Q: The target is the addiction module toxin RelE from Bacteroidales: MSKFALVNIDAVQGIQMFEKLVVDGVAPFDTFEDELEGKDRRSLEKIYFYMNEVANIRTLPNTKFKDITPRKENVKEYEFKEGNLRVYAIKKFGGKIIILGGYKNRQKQDLRKFRSLKEQYLNQEIEKTNKDEKSRTPKK

The starting binder is this nanobody, numbered sequentially: EVQLVESGGGLVQAGESLRLSCAASGSIASANQLGWYRQPPGKQREGVAAIFILNLIEYAESVKGRFAISKANAKNTVYLQMNSLRPEDTAVYYCKVWRDRRNYWGQGTQVTVSS

Folding the sequences together gives this model.
């Protein structure tokens, strides 16, 4: 069973918290970023700018930042877009969690992976909460 | 380094009100977020209300219209006014300060709402 954690995204400076999902000590978003070259790396720089806009509660057009939440889903889902790149996030109180980076031409596969990680993370948070009731910190 | 101490919790009847206070050991005026979270029995900690540095406010949908967050910068204190309380509001309530990319949490105060 995978262990999930959240880490701040240093490049995003704003009043909303932007974090990235860490899976077994490695963030899928970092792996995605590390593989990019040329124009795709420049596109990611623009996506970081869009994240900063959202982190400061500024609006963006749907061509750059879009709510992709399915009907009846309680946890909002978002997509950042630039060129060939797609970056997927979920809403968290006070901010957003970046889960996965992907590509325009792999959207079906990337969305399936994104939603799988979202569900696994959310389920782990329920399990973690139950354990914390028995050995509470910072409650002490 | 910021230390936070919550107070004002207790046992109340459904429909009643409580006011929670969170005293901070340092200035809260420059905090990016000041907020209240709660942990209901057997559930994960969830956000309740937050004030952002530009005085924008976020509420959880379940508390909108019933709860009000406020602050007093001069007293380094954050408040949560909880009106029309329901049994499902029963939880340990935590104060949080988000500053300099770090979370600071209080110890928590128990709120129990009986029907």
């Amino acid at each position: 069973m995978s262990k999930f954690a959240l880490v701040n995204i240093d490049a995003v400076q704003g009043i909303q918290m932007f974090e990235k999902l860490v899976v077994d000590g490695v963030a899928p978003f970092d792996t995605f970023e590390d593989e990019l070259e040329g124009k795709d790396r420049r596109s990611l720089e623009k996506i970081y700018f869009y994240m900063n806009e959202v982190a400061n509660i500024r609006t963006l057009p749907n061509t750059k930042f879009k709510d992709i939440t399915p009907r009846k889903e309680n946890v909002k889902e978002y997509e950042f877009k630039e060129g060939n790149l797609r970056v997927y996030a979920i809403k968290k109180f006070g901010g957003k969690i970046i889960i996965l980076g992907g590509y325009k031409n792999r959207q079906k596969q990337d969305l399936r992976k994104f939603r799988s990680l979202k569900e696994q993370y959310l389920n782990q948070e329920i399990e973690k909460t139950n354990k914390d009731e028995k050995s509470r910190t910072p409650k002490k | 380094e910021v230390q936070l101490v919550e107070s004002g919790g207790g046992l109340v009847q459904a429909g009643e009100s409580l006011r929670l206070s969170c005293a901070a050991s340092g200035s809260i005026a420059s905090a990016n977020q000041l907020g209240w979270y709660r942990q209901p029995p057997g559930k994960q900690r969830e956000g309740v209300a937050a004030i952002f540095i530009l005085n924008l406010i976020e509420y959880a949908e379940s508390v909108k219209g019933r709860f009000a967050i406020s602050k007093a910068n001069a007293k380094n204190t954050v408040y949560l006014q909880m009106n029309s309380l329901r049994p499902e509001d029963t939880a340990v309530y935590y104060c949080k300060v988000w500053r300099d990319r770090r979370n600071y949490w209080g110890q928590g105060t128990q709120v129990t709402v009986s029907s």

A: All structures and binding changes here are computed predictions, not measurements.

Q: In the first trial, how does F52→Y/I53→L/Y59→E alter the binder's interaction with the target?

A: It enhances the predicted interaction, so this becomes the working design. In the binder's CDR2, Y52 keeps phenylalanine's contacts with target I15 and G94 and also reaches Q16 and I57. L53 still rests against I15, and position 59 only grazes target F93 either way. Binder Y37 gains a hydrogen bond to the F93 backbone. Tyrosine's wider reach may help, but no mutation is isolated.

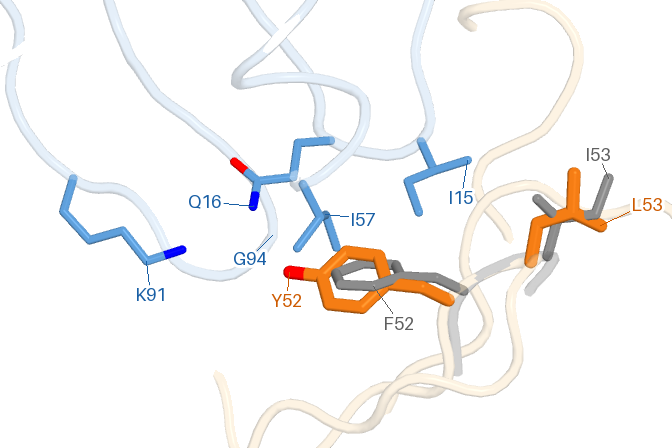
F52→Y and I53→L near target I15, Q16, I57 and G94, with old side chains gray, new ones orange and target residues blue. The close-ups each come from a single predicted structure, whose polar contacts are dashed; the discussion ignores those that don't recur across predictions.

Q: In the model, does Q33→Y/N103→L tighten or loosen the complex?

A: It loosens it greatly, leaving no reliable pose. Binder Q33, in CDR1, hydrogen-bonds to the backbone of target I15 and G94, while N103 in CDR3 only brushes target M17. A bulky ring probably cannot replace that amide, though L103 may contribute.

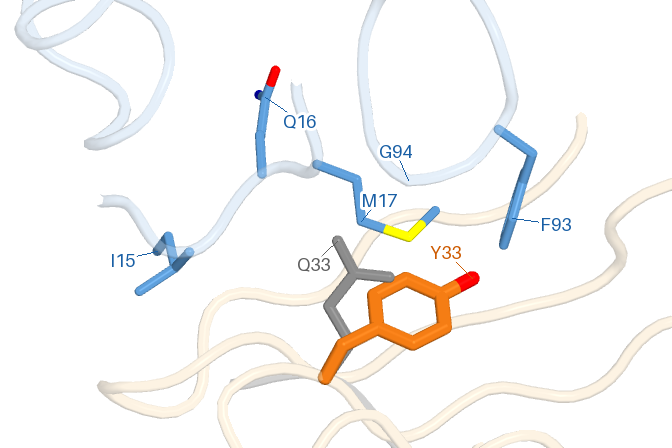
Q33→Y, overlaid on the earlier pose, near target I15, F93 and G94.

Q: Weaker or stronger: the binder with Q33→H/R101→K?

A: Much weaker in the prediction, with no dependable placement. Binder R101, in CDR3, forms a salt bridge with target D10 and hydrogen bonds to N8 and Q13. Lysine keeps the charge but has fewer donors, and histidine may not span glutamine's backbone partners. Either could be responsible.

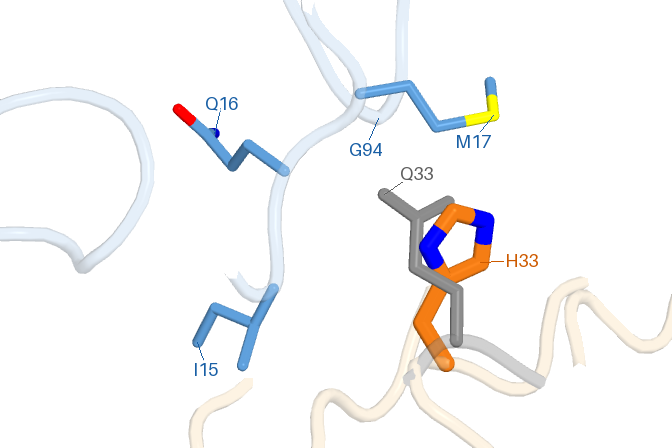
Q33→H beside target I15, Q16, M17 and G94.

Q: Would you keep the W98→R/R101→F variant or drop it?

A: Keep it as the working design; predicted binding improves. In CDR3, R98 lies against target M17 as tryptophan did and adds a hydrogen bond to the G14 backbone. F101 trades arginine's polar links for packing against target Q13 and G14. The pose shifts, costing binder N32 and Y37 their hydrogen bonds to the target backbone, and Q33 its packing against G94. The new pair may simply fit this target loop better.

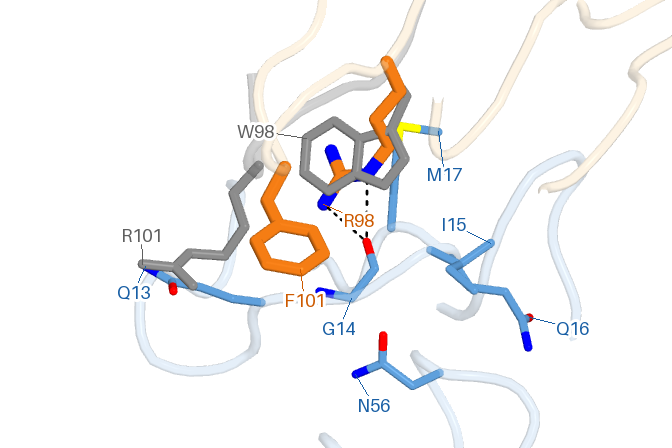
W98→R and R101→F near target Q13, G14 and M17, with the old binder overlaid on the new pose.

Q: Does A50→P/E58→D/F101→Y make a better or a worse binder?

A: A far worse one by prediction, and the model cannot settle on a pose. In CDR2, A50 and E58 both touch target F93, and E58 also forms a salt bridge with K91 and a hydrogen bond to the G94 backbone. Aspartate may fall short, proline may distort the strand, and tyrosine adds a hydroxyl near target Q13 and G14.

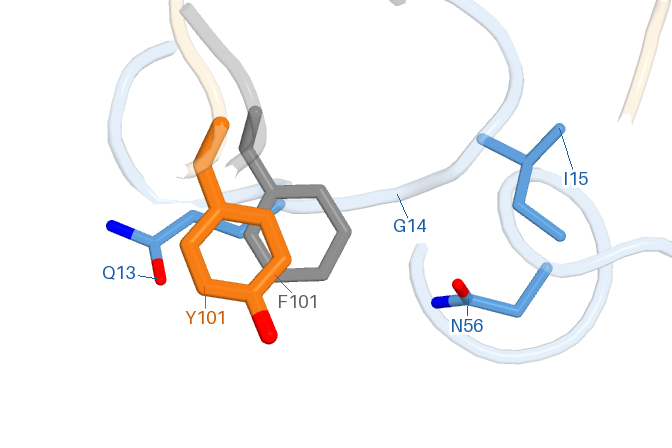
F101→Y, overlaid on the earlier pose, near target Q13 and G14.

Q: Might Y52→W/E59→L be expected to bind more poorly?

A: Yes, much more poorly, with no trustworthy pose. Binder Y52 sits among target I15, I57 and G94, where tryptophan may be too large. E59 hardly reaches target F93, so position 52 is the likelier cause.

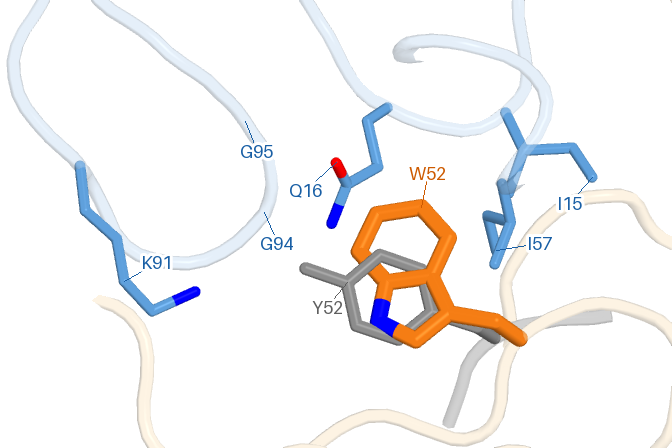
Y52→W among target I15, I57 and G94.

Q: How does Y52→S/F101→T alter the interaction?

A: It diminishes the predicted interaction. S52 keeps target I15 but loses I57 and G94, and T101 only skims target N8, D10 and Q13. In the shifted pose, binder L53 leaves I15, and R98 switches its hydrogen bond from target G14 to N8. Small side chains apparently cover too little of what the rings covered.

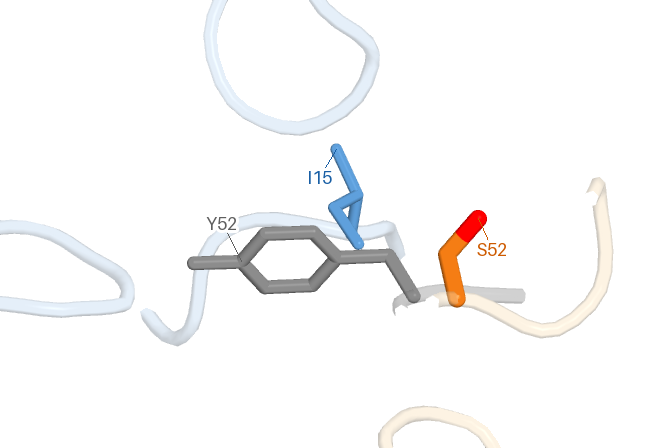
Y52→S beside target I15, with the old binder overlaid on the new pose.

Q: Does E58→V/F101→H tighten or loosen the modelled complex?

A: It loosens it sharply, and no pose is convincing. Valine cannot reproduce binder E58's bonds to target K91 and G94, while histidine puts a smaller, more polar ring where F101 meets target Q13 and G14. Their effects cannot be separated.

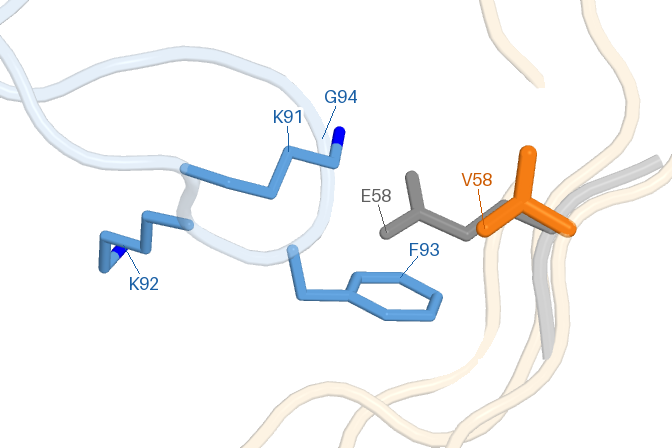
E58→V, overlaid on the earlier pose, near target K91, F93 and G94.

Q: Weaker or stronger with N55→G/E59→Y?

A: Stronger in the model, and both join the working design. Binder position 55, in CDR2, has no lasting target contact before or after, and the restored Y59 grazes target F93 just as glutamate did. The contacts do not explain the gain.

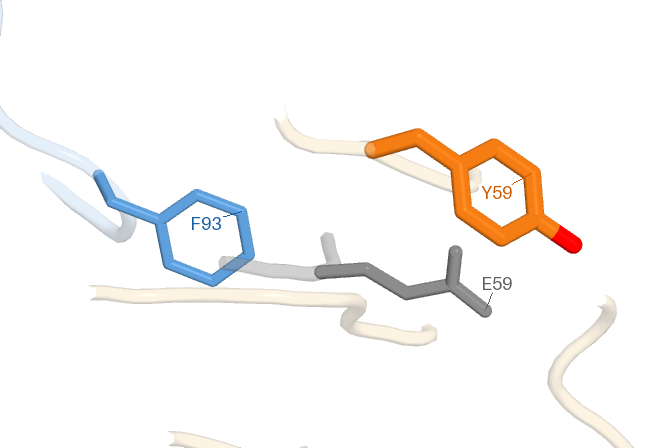
E59→Y near target F93.

Q: Would you keep or drop L34→V/L54→G?

A: Keep it; predicted binding improves, making this the working design. Neither binder position, in CDR1 and CDR2 respectively, steadily touches the target with either residue. Smaller side chains might let the loops settle more comfortably, but that is conjecture.

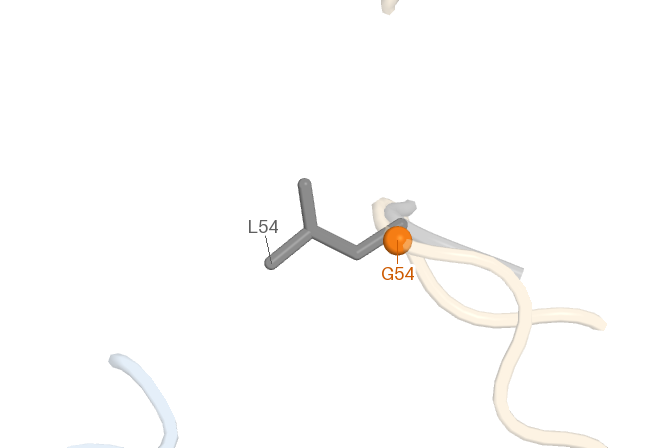
L54→G, with no target residue near enough to draw.

Q: Is the binder better or worse with Q33→I/F101→R?

A: Far worse in the prediction, with no reliable pose. Isoleucine's side chain cannot hydrogen-bond to the backbone of target I15 and G94. Arginine removes the ring from target Q13 and G14 and, unlike in the starting binder, now shares CDR3 with R98.

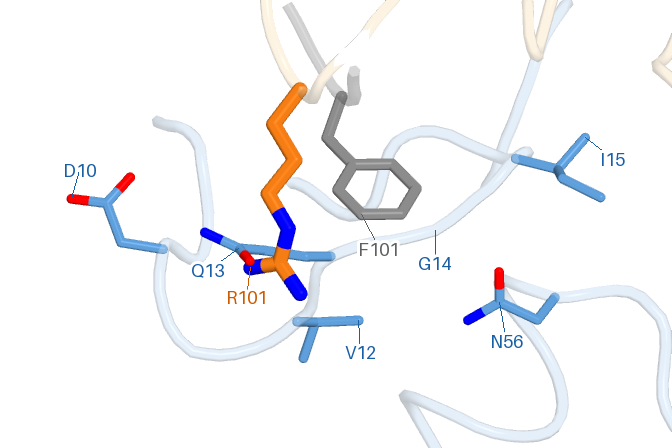
F101→R, overlaid on the earlier pose, near target D10, Q13 and G14.

Q: Should we expect poorer binding from Y52→P/K96→R?

A: Yes, far poorer, and the placement is uncertain. In the working design, Y52 hydrogen-bonds to the target's G94 backbone besides nestling against I15, I57 and G94. Proline lacks both the aromatic ring and the hydroxyl. Binder K96 only brushes target M17, so its conservative replacement seems the lesser suspect.

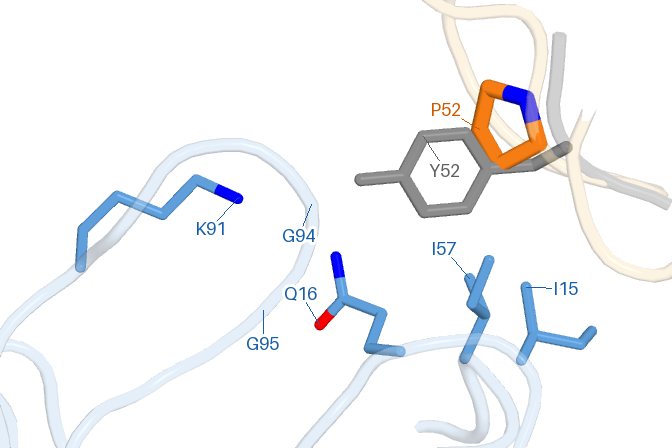
Y52→P near target I15, I57 and G94.

Q: What does A50→M/F101→Q do to the interaction?

A: It leaves the predicted interaction about the same, so the working design stands. M50 touches target F93 as alanine did, and Q101 keeps Q13 but loses G14. As the pose shifts, binder Y52 loses target I57 and its G94 hydrogen bond, while L56 picks up I57. Binder N32 bonds to target G14 as R98 moves from it to N8. Gains and losses seem to balance.

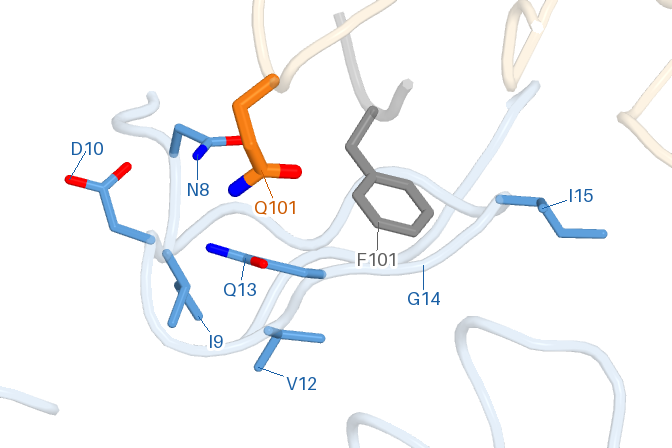
F101→Q near target N8, Q13 and G14.

Q: Does Y52→L/E58→P/N103→S tighten or loosen the complex in the model?

A: It loosens it severely, with no credible pose. Binder Y52 and E58 both hydrogen-bond to the target's G94 backbone, and E58 pairs with K91; leucine and proline side chains can do neither. Those losses probably outweigh changing N103, which scarcely meets target M17.

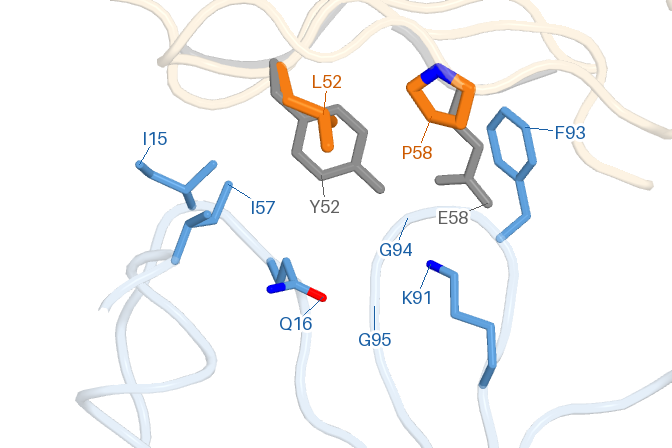
Y52→L and E58→P, overlaid on the earlier pose, near target I15, K91, F93 and G94.

Q: Weaker or stronger with Q33→F/F101→R?

A: Much weaker, as predicted by the model. The pose shifts, and F33 leans on target F93 instead of bonding to the I15 and G94 backbone. R101 forms a salt bridge with target D10 and touches Q13, but loses G14. The new contacts apparently do not compensate.

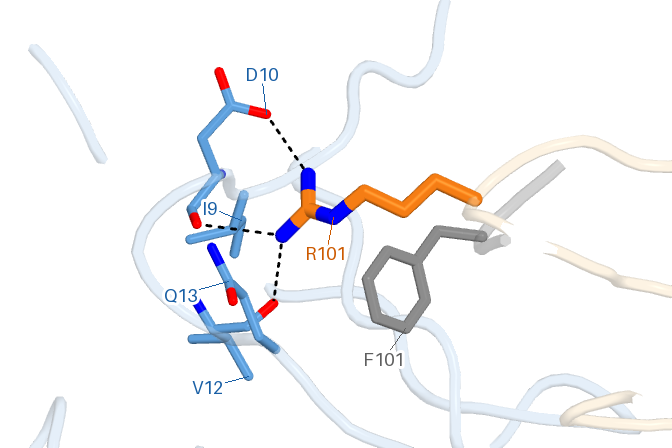
F101→R near target D10 and Q13, with the old binder overlaid on the new pose.

Q: Keep or drop Y52→F/F101→R?

A: Drop it; predicted binding suffers badly. F52 touches target I15, Q16 and G94 but loses I57 and, lacking a hydroxyl, the G94 hydrogen bond. R101 bonds to target D10 and the backbone of I9 and V12. With the pose shifted, binder L56 reaches target I57, but R98 loses its G14 bond. Arginine may draw CDR3 out of position, though the missing hydroxyl could matter too.

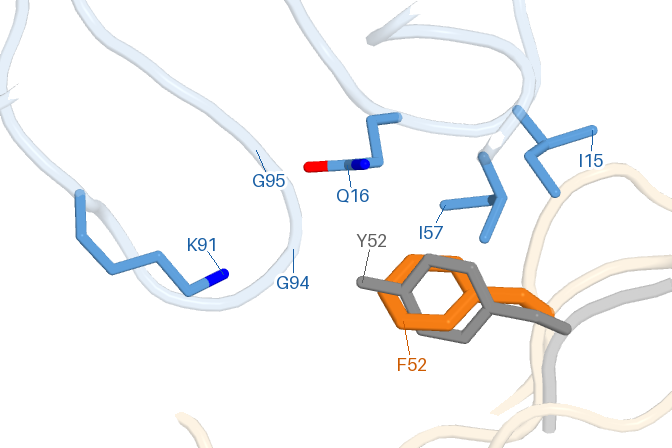
Y52→F near target I15, Q16, I57 and G94.

Q: Does Y52→F/L56→E/F101→R give a better or a worse binder?

A: A far worse one in the model. Binder E56 touches target I57, where the working design's leucine had no steady contact, and F52 meets target I15, Q16, I57 and G94 without the hydrogen bond. R101 again pairs with target D10, the pose shifts, and R98 loses its G14 bond. Adding E56 does not rescue the previous pair.

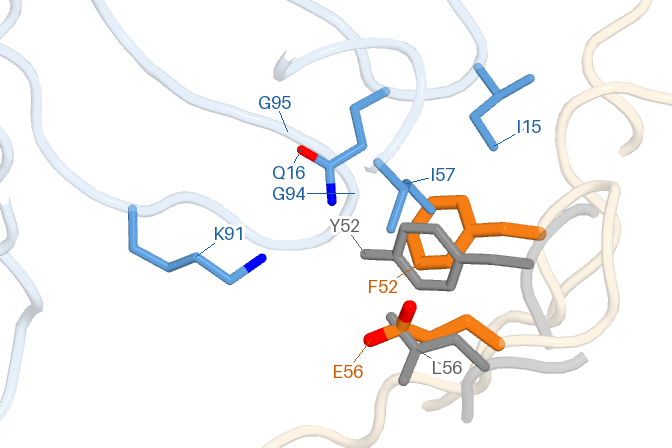
Y52→F and L56→E near target I15, I57 and G94.

Q: Which design is best overall?

A: The working design from the tenth trial, with a confidently modelled interface and far better predicted binding than the start. It carries L34→V/F52→Y/I53→L/L54→G/N55→G/W98→R/R101→F, with position 59 back to tyrosine.

Its sequence is: EVQLVESGGGLVQAGESLRLSCAASGSIASANQVGWYRQPPGKQREGVAAIYLGGLIEYAESVKGRFAISKANAKNTVYLQMNSLRPEDTAVYYCKVRRDFRNYWGQGTQVTVSS

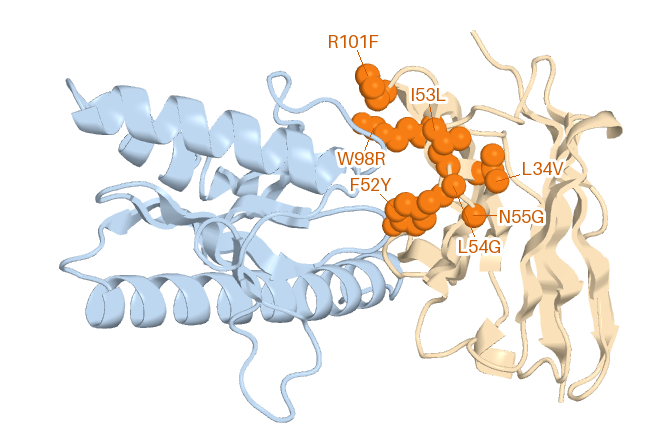
The final complex, with the target pale blue, the binder pale orange and side chains that differ from the start as orange spheres.

Q: What does this target want from a binder?

A: The predictions favor a binder that grips the target's Q13–M17 and K91–G94 stretches, combining nonpolar packing with hydrogen bonds to exposed backbone. Mutations always came in groups, so preferences at individual positions are inferences.

On the binder, they favor glutamine at 33 for the I15 and G94 backbone, tyrosine at 52 to cover I15 and I57 while bonding to G94, and glutamate at 58 to reach K91 and G94. Binder Y37 and A50 lie against target F93, and L53 against I15. In CDR3, they favor arginine at 98 for target G14, I15 and M17, paired with phenylalanine at 101, although glutamine there is tolerated alongside M50. Away from the contacts, V34, G54 and G55 accompany gains.

They disfavor rings or isoleucine at 33, moving away from tyrosine at 52, and shortening or neutralizing E58. They also disfavor arginine at 101 once R98 is present: even when it forms a salt bridge with target D10, predicted binding in those variants is far weaker.